# Tuning an antibody against a rhodanese-related sulfurtransferase

The starting design was an antibody Fv, a pair of heavy-chain and light-chain variable domains, modelled against a loop-rich patch on a rhodanese-related sulfurtransferase from Thioalkalivibrio. Nothing was measured in a lab: every structure was predicted, and each outcome reflects how the model rated the interface. Numbering runs sequentially along each chain.

Target: MSRFEERITRLEQTLPHVEPAELARWREAGEPLLLVDVRQPEEAQGASIEGAVNIPRPKLEASIESHLEDPAQPVVVFCGGRGRSHLVAESLRAMDIDARVLRGGSAAWQEYCGGSGSNPNPG

Starting design: VH: EVQLVQSGAEVKKPGSSVKVSCKASGGSFRKSIISWVRQAPGQGLEWMGVIIPIFGTTNYAQKFQGRVTITADESTSTAYMELSSLRSEDTAVYYCARIRRSSRGLSYWGQGTLVTVSS VL: NFMLTQPHSVSESPGKTVTISCTRSSGSITSDLVQWYQQRPGSAPTTVIYETTKRPSGVPDRFSGSIDSSSNSASLTISGLKTEDEADYYCQSHESTKLIVVFGGGTKLTVL

Computed backbone of the complex, before any changes:
């Protein structure tokens, strides 16, 4: 296991996570959360989560507070899967921001939405 | 470094009001989240409410809605809790503490203020 | 709203291990972070566990926090008990995205 992978695995054990189903429930209930896609704009284009703001990693710490309507508002960060979002969440939590990681990133969200919104063909 | 210093003990009659102060030093008071918690003799901790001074935003526990008012004065870095229509069961130690945004936990507790309600 | 239920009292001998439970009545214990406070008589509470499992600087590593999803509970475990650990212990969580604090009822720990 690489040193990077060891670090991400450790962060997965210590950071708070939001499951796709939980995020869906919060959005349906109108909970005041900020959803942040930390990928580069090219990656987020056309393949992000509806309502997410795209703030790439280099700009994130400097700009995040201007996106918060309420200083106690939870921030849910994601990338394509795992890695960047975990590093970002750790950084934001060091700034005393309630940052949480969407587990499995945009890929897991797409799978949840496809599975939950699909019309299954049972035969 | 954050310290919270509360006003001194008070003795009150039923039906009156009490206003407890909580002065902050160190850190940014404006962006703080200040919570009030009380503890009756021999009882557990009871959350009363919270204020976010920069916005003046408050949230009160349902039990105290209508009787509690939490305010802040940025110029003195002081939060206040006022409880009206006092009863004997309001006899308690009243604490202020900061809520950390990341954990939603209470840290930097004040020393507590004993309020005694007796006729 | 949910409640956090703790045992009223626990006791154990010096050098032994005690576990104090904190059971959430509705919603999942994993939905929000759990804090644990120690309170000695006449003093304000102090944090011994934050964010469910983390210790503040200065808290001995014999204090640990954990979650059991199957029982919907958090636990504070104190190993190698010392007489100075005799205190009241409270768990605390919050409602989802709101600034609404929920305390457990508290547990009196007696070290015999």
């Amino acid at each position: 296991m690489s040193r990077f992978e060891e670090r991400i695995t450790r962060l997965e054990q210590t950071l708070p996570h939001v499951e796709p189903a939980e995020l869906a429930r919060w959005r349906e209930a109108g909970e005041p959360l900020l959803l942040v896609d930390v990928r580069q704009p090219e990656e987020a284009q056309g393949a992000s989560i509806e309502g997410a703001v795209n703030i790439p990693r280099p700009k994130l710490e400097a700009s995040i507070e201007s996106h918060l309507e309420d200083p106690a508002q939870p921030v849910v960060v994601f990338c394509g899967g795992r890695g960047r979002s975990h590093l970002v969440a750790e950084s934001l939590r060091a700034m005393d921001i309630d940052a949480r990681v969407l587990r499995g990133g945009s890929a897991a969200w797409q799978e949840y939405c496809g599975g939950s919104g699909s019309n299954p063909n049972p035969g | 470094e954050v310290q919270l210093v509360q006003s001194g003990a008070e003795v009150k009659k039923p039906g009156s009001s009490v206003k407890v102060s909580c002065k902050a030093s160190g850190g940014s008071f404006r962006k703080s989240i200040i919570s009030w918690v009380r503890q009756a003799p021999g009882q557990g901790l009871e959350w009363m409410g919270v204020i976010i001074p920069i916005f003046g935003t408050t949230n009160y526990a349902q039990k105290f809605q209508g009787r509690v008012t939490i305010t802040a004065d940025e110029s003195t870095s002081t939060a206040y809790m006022e409880l009206s229509s006092l009863r004997s069961e309001d006899t308690a130690v009243y604490y202020c503490a900061r809520i950390r945004r990341s954990s939603r936990g209470l840290s930097y507790w004040g020393q507590g203020t004993l309020v005694t309600v007796s006729s | 709203n949910f409640m956090l239920t703790q045992p009223h009292s626990v006791s154990e001998s010096p050098g032994k291990t005690v576990t104090i439970s904190c059971t959430r009545s509705s919603g999942s214990i994993t939905s929000d972070l759990v804090q644990w406070y120690q309170q000695r008589p006449g003093s304000a509470p102090t944090t011994v566990i934050y964010e469910t499992t983390k210790r503040p600087s200065g808290v001995p590593d014999r204090f640990s926090g954990s979650i059991d999803s199957s029982s919907n509970s958090a636990s504070l475990t104190i190993s190698g008990l010392k007489t100075e650990d005799e205190a009241d212990y409270y768990c605390q969580s919050h409602e989802s995205t709101k600034l609404i604090v929920v305390f457990g009822g508290g547990t009196k720990l007696t070290v015999l």

CDR-H3 sat at the centre. Heavy-chain R100, R101 and S102 converged on target D96, while heavy-chain R104 formed a salt bridge with target D98. Beside them, heavy-chain I33, I52 and F55 covered the target's D70–P71–A72 loop. Light-chain E51 paired with target R93, light-chain T97 met target W26, E31 and P74, and light-chain L99 rested on target A72.

Each new design was compared with the best one so far, called the parent.

## CDR-H3 and CDR-L3

The first swap was heavy-chain R101E. The arginine had lain against target P71 and D96, with a hydrogen bond to the proline's backbone and a salt bridge to the aspartate. The design ranked worse and was dropped. The model could not place it reliably, so its contacts are unknown, but repulsion between the glutamate and target D96 is a plausible cause.

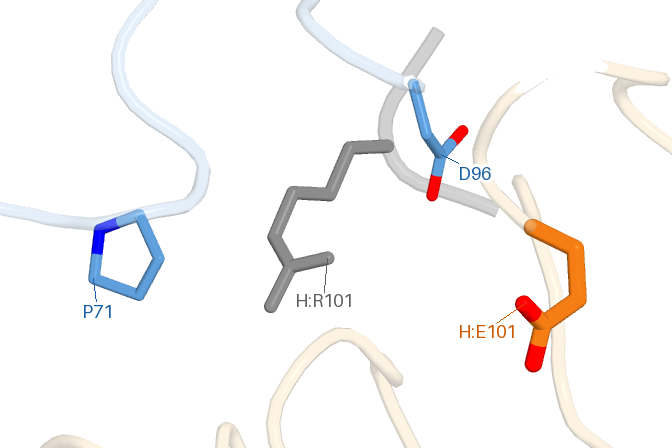
Heavy-chain R101E laid onto the parent's pose, with the old side chain in gray, the new one in orange, and target P71 and D96 in blue. Dashes in these pictures mark polar contacts in a single prediction; the text follows the consensus of the predictions, so the two can differ.

Light-chain S96G removed a CDR-L3 side chain that had only grazed target W26 and R100. Predicted affinity increased, and this design became the parent. The glycine's backbone formed a hydrogen bond with target R100. Glycine allows backbone angles that other residues disfavor, which may have let the loop settle into that bond.

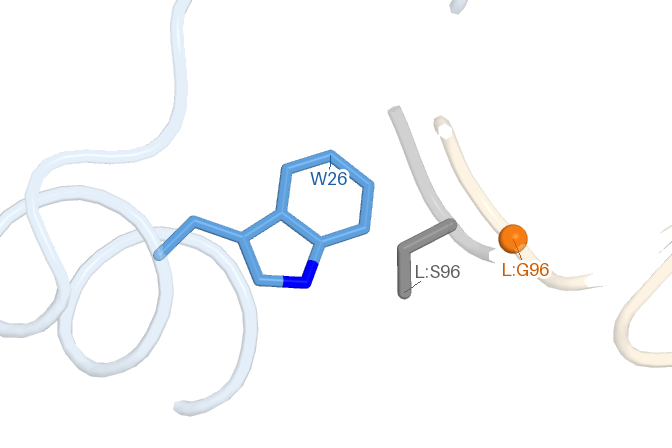
Light-chain S96G beside target W26.

Heavy-chain R101I replaced the arginine that packed against target P71 and D96 and paired with the aspartate's charge. The design was predicted to bind more tightly, so the swap was carried forward with light-chain S96G. Isoleucine preserved the packing and the hydrogen bond from its own backbone to target D96. Both heavy-chain positions 100 and 101 lost their salt bridges to that aspartate, while heavy-chain K31 gained one with target E65. A compact hydrophobic side chain may have suited the proline ring well enough to outweigh the lost charge pairing.

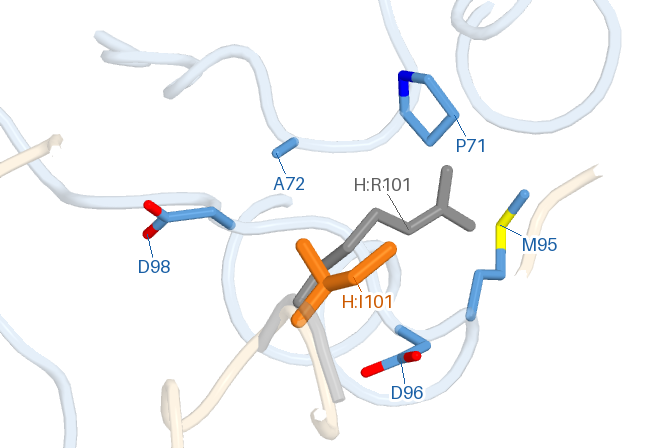
Heavy-chain R101I among target P71, A72, M95, D96 and D98.

## The light-chain loops

Light-chain T97Q lengthened a residue that had nestled against target W26 and P74 and hydrogen-bonded to target E31. Predicted affinity decreased, and threonine stayed. Glutamine touched the same residues without making the hydrogen bond. Across the interface, heavy-chain I33 and I54 lost their packing against target A72 and P71, respectively. The longer side chain probably put its polar end in a less useful place and may have nudged the whole antibody.

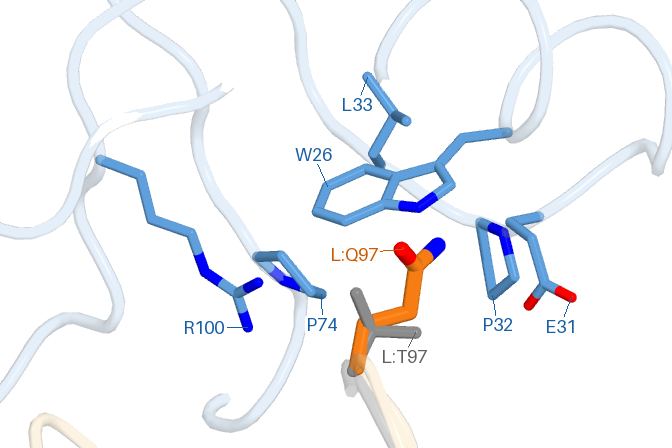
Light-chain T97Q with nearby target residues, including W26, E31 and P74.

Next came light-chain T52N, at a CDR-L2 position with no consistent contact with the target. It ranked worse than the parent. Asparagine found no lasting partner either, but other contacts shifted. Heavy-chain R100 regained its salt bridge to target D96, heavy-chain R104 packed against target D98, and light-chain S31 hydrogen-bonded to target E22. Heavy-chain I33 and I54 again lost their packing, which may have mattered more than the gains.

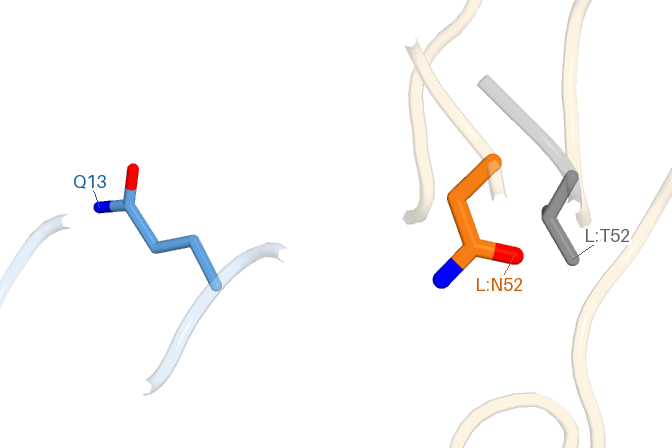
Light-chain T52N shown with target Q13.

Light-chain L33V shortened a CDR-L1 leucine that had brushed target R93. The swap was expected to hurt and was not kept. Valine leaned on target P16, light-chain S31 bonded to target E22, and light-chain D32 formed a salt bridge with target R100. Once more, heavy-chain I33 and I54 came off target A72 and P71. The recurring pattern suggests that extra light-chain contacts were a poor trade for hydrophobic cover on that loop.

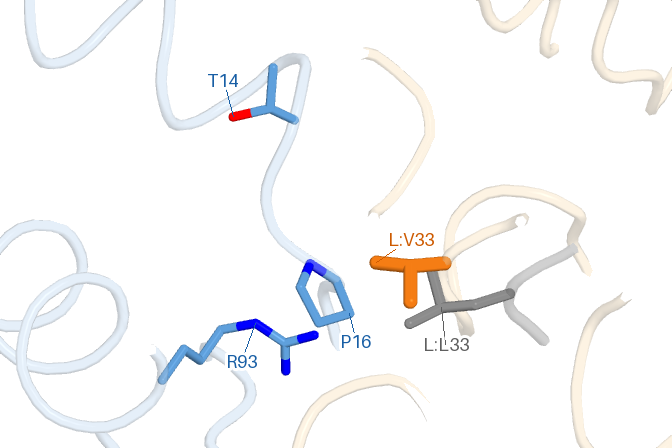
Light-chain L33V with target T14, P16 and R93.

## The rim and the centre

One design combined heavy-chain F55K with light-chain D32N/T53I. The phenylalanine had covered target D70 and P71, while neither light-chain residue had engaged the target steadily. The combination ranked better, and all three swaps entered the parent.

The new lysine packed against target D70, light-chain N32 remained free, and light-chain I53 just reached target T14. Heavy-chain K31 gained packing against target P71, while light-chain L99 left target A72. Adding a positive charge and removing a negative one may have suited this acidic surface, although the new lysine showed no salt bridge. None of the swaps was tested alone, so the credit belongs to the set.

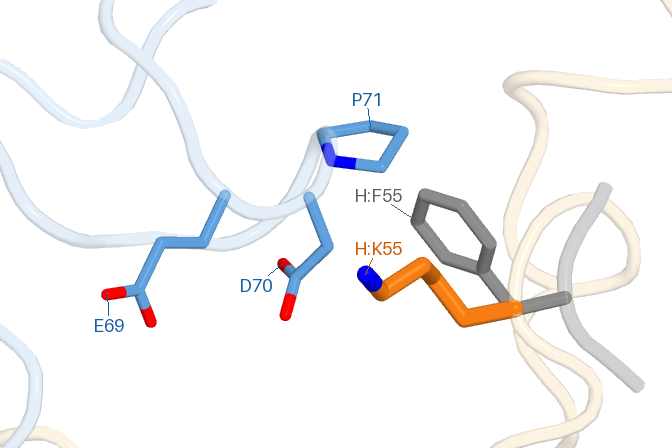
Heavy-chain F55K beside target E69, D70 and P71.

Heavy-chain K31R/S102A was then paired with light-chain T97N. The lysine had linked target E65 and P71, the serine had held target R93 and D96, and the threonine had met target W26, E31 and P74. This design was predicted to bind more weakly and was set aside.

Arginine lost the salt bridge to target E65 and only skimmed P71. Alanine kept the backbone hydrogen bonds but had no hydroxyl to offer target D96. Asparagine retained the bond to target E31 but left W26. Any of these losses could have outweighed the light-chain contacts gained with target T14, E22 and A72.

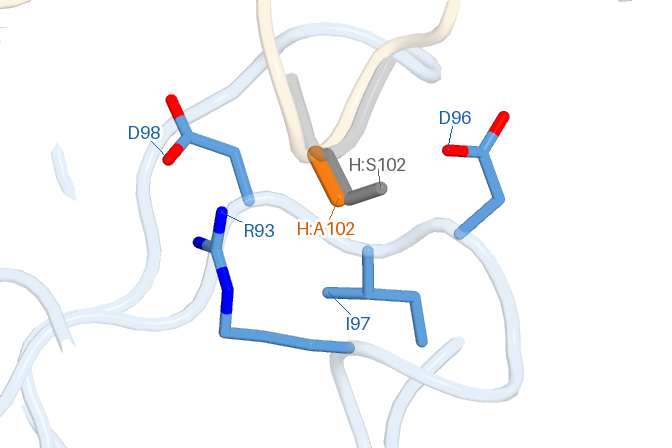
Heavy-chain S102A with target R93, D96, I97 and D98.

## Around target D96

Heavy-chain R100N/I101V came together with light-chain L33K. In the parent, the isoleucine had packed against target P71 and D96, while the arginine and leucine made only glancing contact with target D96 and R93, respectively. Predicted affinity decreased sharply, and the parent stood.

Asparagine hydrogen-bonded to target D96, and lysine lay against target P16. Valine touched target A72, D96, I97 and D98 but not P71, which also lost its contact with heavy-chain K31. Uncovering the proline may have been costly, as may putting a lysine near target R93, but the large drop cannot be assigned to one swap.

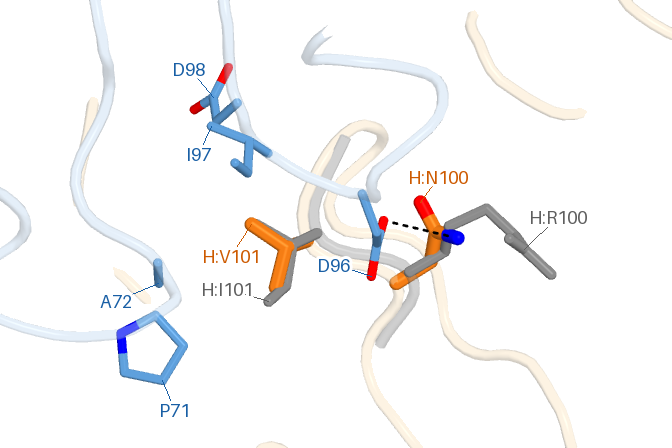
Heavy-chain R100N/I101V with target P71, A72, D96, I97 and D98.

Another design joined heavy-chain I101R/S107D to light-chain T52N. Of the old residues, only the isoleucine had made steady contact, with target P71 and D96. The design ranked worse. Arginine retained that packing and restored its salt bridge to target D96, while the other two positions stayed unengaged. The contacts alone did not explain the decline.

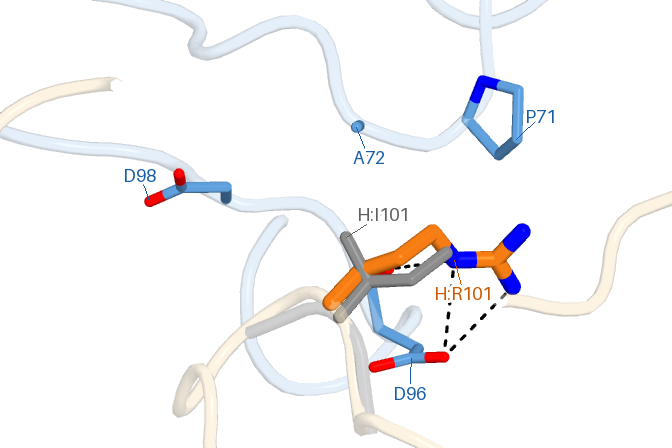
Heavy-chain I101R with target P71, A72, D96 and D98.

Heavy-chain S102T added a methyl group to a serine that had bonded to target R93 and D96 through its backbone, and to D96 through its hydroxyl. Weaker binding was predicted, so serine remained. Threonine still packed against both residues, but of those hydrogen bonds it kept only the one to target R93. Neighboring heavy-chain I101 lost its hold on target D96 and met D98 instead, and heavy-chain K31 came off target P71. The branched side chain probably did not fit this closely bonded stretch of the loop.

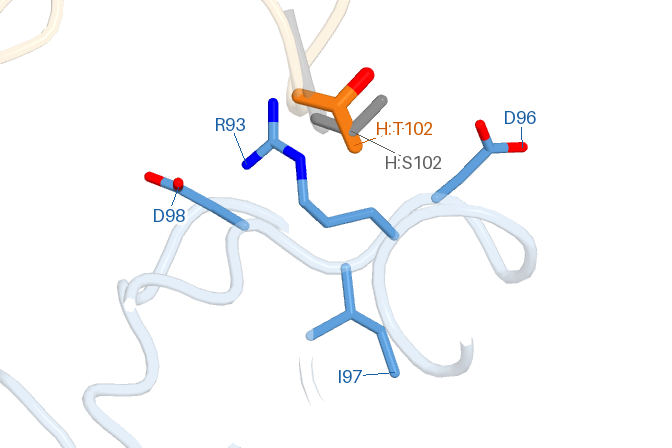
Heavy-chain S102T beside target R93, D96, I97 and D98.

Heavy-chain R100Y put an aromatic ring in place of an arginine that had only grazed target D96. Predicted affinity decreased. Tyrosine engaged the aspartate no better. Heavy-chain I101 picked up target A72 and D98, and light-chain L99 returned to target A72, but heavy-chain K31 lost target P71. The arginine's charge may have been useful near this acidic patch even without a steady salt bridge.

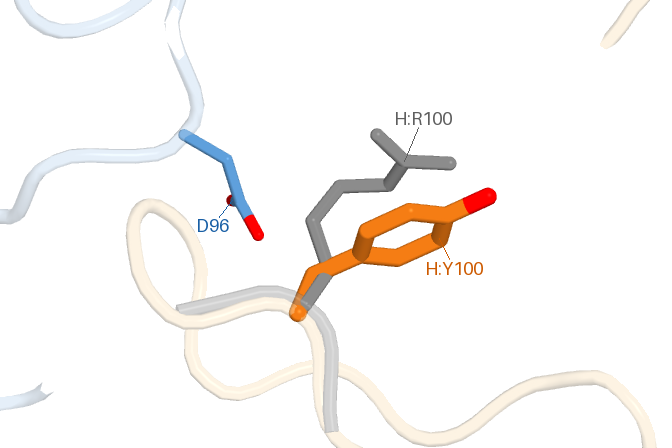
Heavy-chain R100Y near target D96.

## Around target P71 and P74

Heavy-chain I52L moved the branch point of a CDR-H2 side chain that had rested on target P71. The design ranked about the same, and the parent was retained. Leucine kept the proline contact and also reached target D70, suggesting that either hydrophobic shape could do the job.

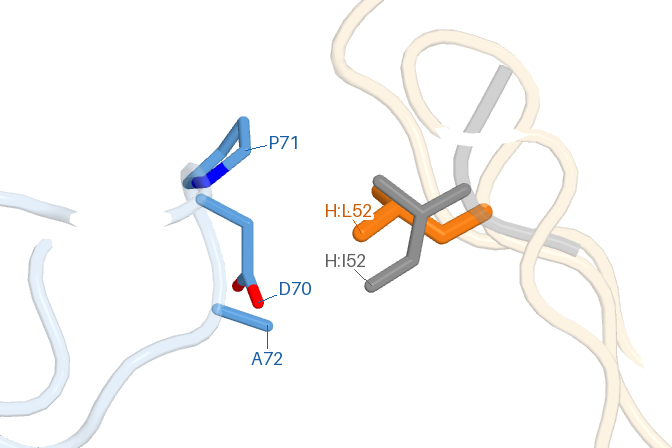
Heavy-chain I52L with target D70, P71 and A72.

Light-chain T97N was then made alone, replacing the threonine that packed against target W26 and P74 and bonded to E31. It was expected to hurt and was discarded. Asparagine touched target E31 and P74 but lost both the hydrogen bond and the tryptophan contact, while heavy-chain K31 slipped off target P71. Of the residues tried here, only threonine combined that bond with packing against the tryptophan, probably because it carries a hydroxyl and a methyl on one short side chain.

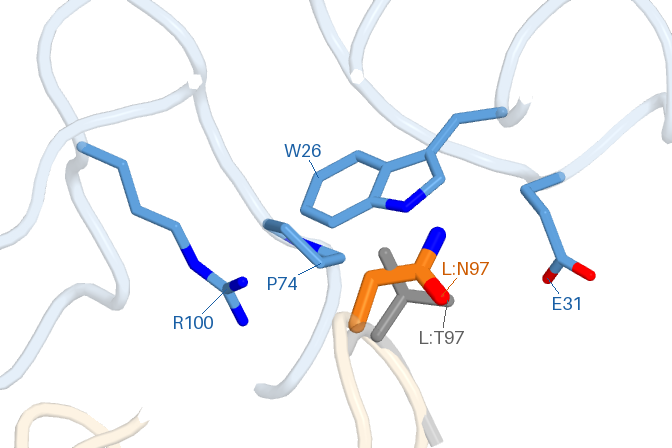
Light-chain T97N among target W26, E31, P74 and R100.

Heavy-chain I101R was also made alone, exchanging the isoleucine on target P71 and D96 for the original arginine. The design was predicted to bind more weakly, and isoleucine stayed. Arginine kept the packing and added a salt bridge to target D96, but heavy-chain K31 lost target P71. Isoleucine had now outranked arginine in both directions of the swap. The salt bridge perhaps did not repay the cost of immobilizing a long, charged side chain and stripping away its water.

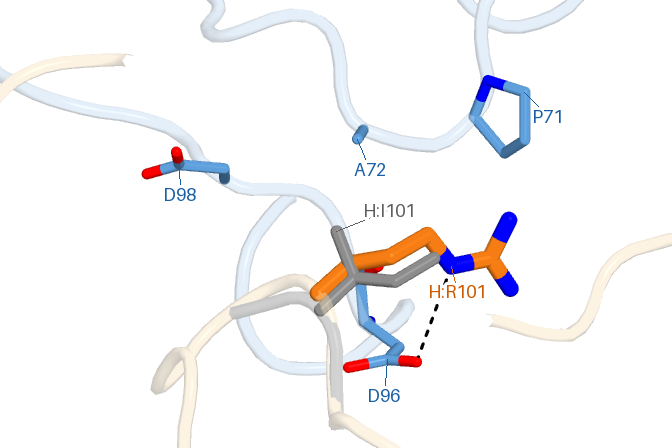
Heavy-chain I101R beside target P71, A72, D96 and D98.

## The whole interface

The best design carried heavy-chain F55K/I101 in place of the original F55 and R101, that is, heavy-chain F55K/R101I, along with light-chain D32N/T53I/S96G. It ranked far better than the start, and its interface was predicted with confidence.

Final design: VH: EVQLVQSGAEVKKPGSSVKVSCKASGGSFRKSIISWVRQAPGQGLEWMGVIIPIKGTTNYAQKFQGRVTITADESTSTAYMELSSLRSEDTAVYYCARIRISSRGLSYWGQGTLVTVSS VL: NFMLTQPHSVSESPGKTVTISCTRSSGSITSNLVQWYQQRPGSAPTTVIYETIKRPSGVPDRFSGSIDSSSNSASLTISGLKTEDEADYYCQSHEGTKLIVVFGGGTKLTVL

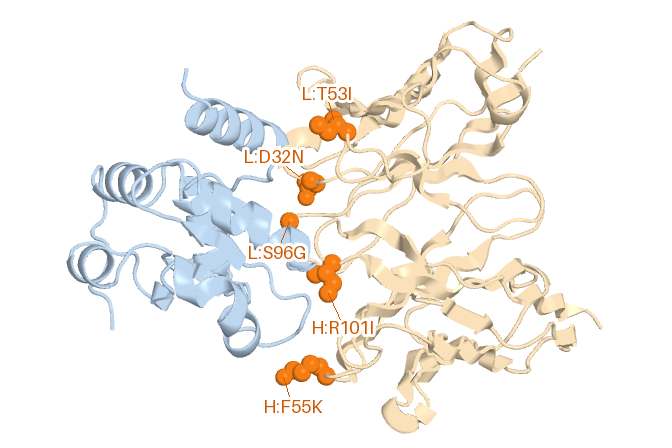
The final complex, with the target in pale blue, the antibody in pale orange, and side chains that differ from the start as orange spheres.

The predictions favored a binder that covered target P71 and A72 while hydrogen-bonding closely to target R93 and D96. Hydrophobic side chains at heavy-chain 33, 52, 54 and 101 supplied the cover, with isoleucine preferred at 101 and leucine tolerated at 52. Small residues served best at the hydrogen-bonding sites tested: serine at heavy-chain 102, threonine at light-chain 97 and glycine at light-chain 96. Around them, heavy-chain K31 and R104 paired with target E65 and D98, and light-chain E51 paired with target R93. Heavy-chain F55K and light-chain D32N/T53I were supported only as a group.

The predictions disfavored glutamate or arginine at heavy-chain 101, threonine at heavy-chain 102, tyrosine at heavy-chain 100, and amide side chains at light-chain 97. They also argued against trading heavy-chain packing on target P71 for contacts elsewhere, even when those contacts were salt bridges.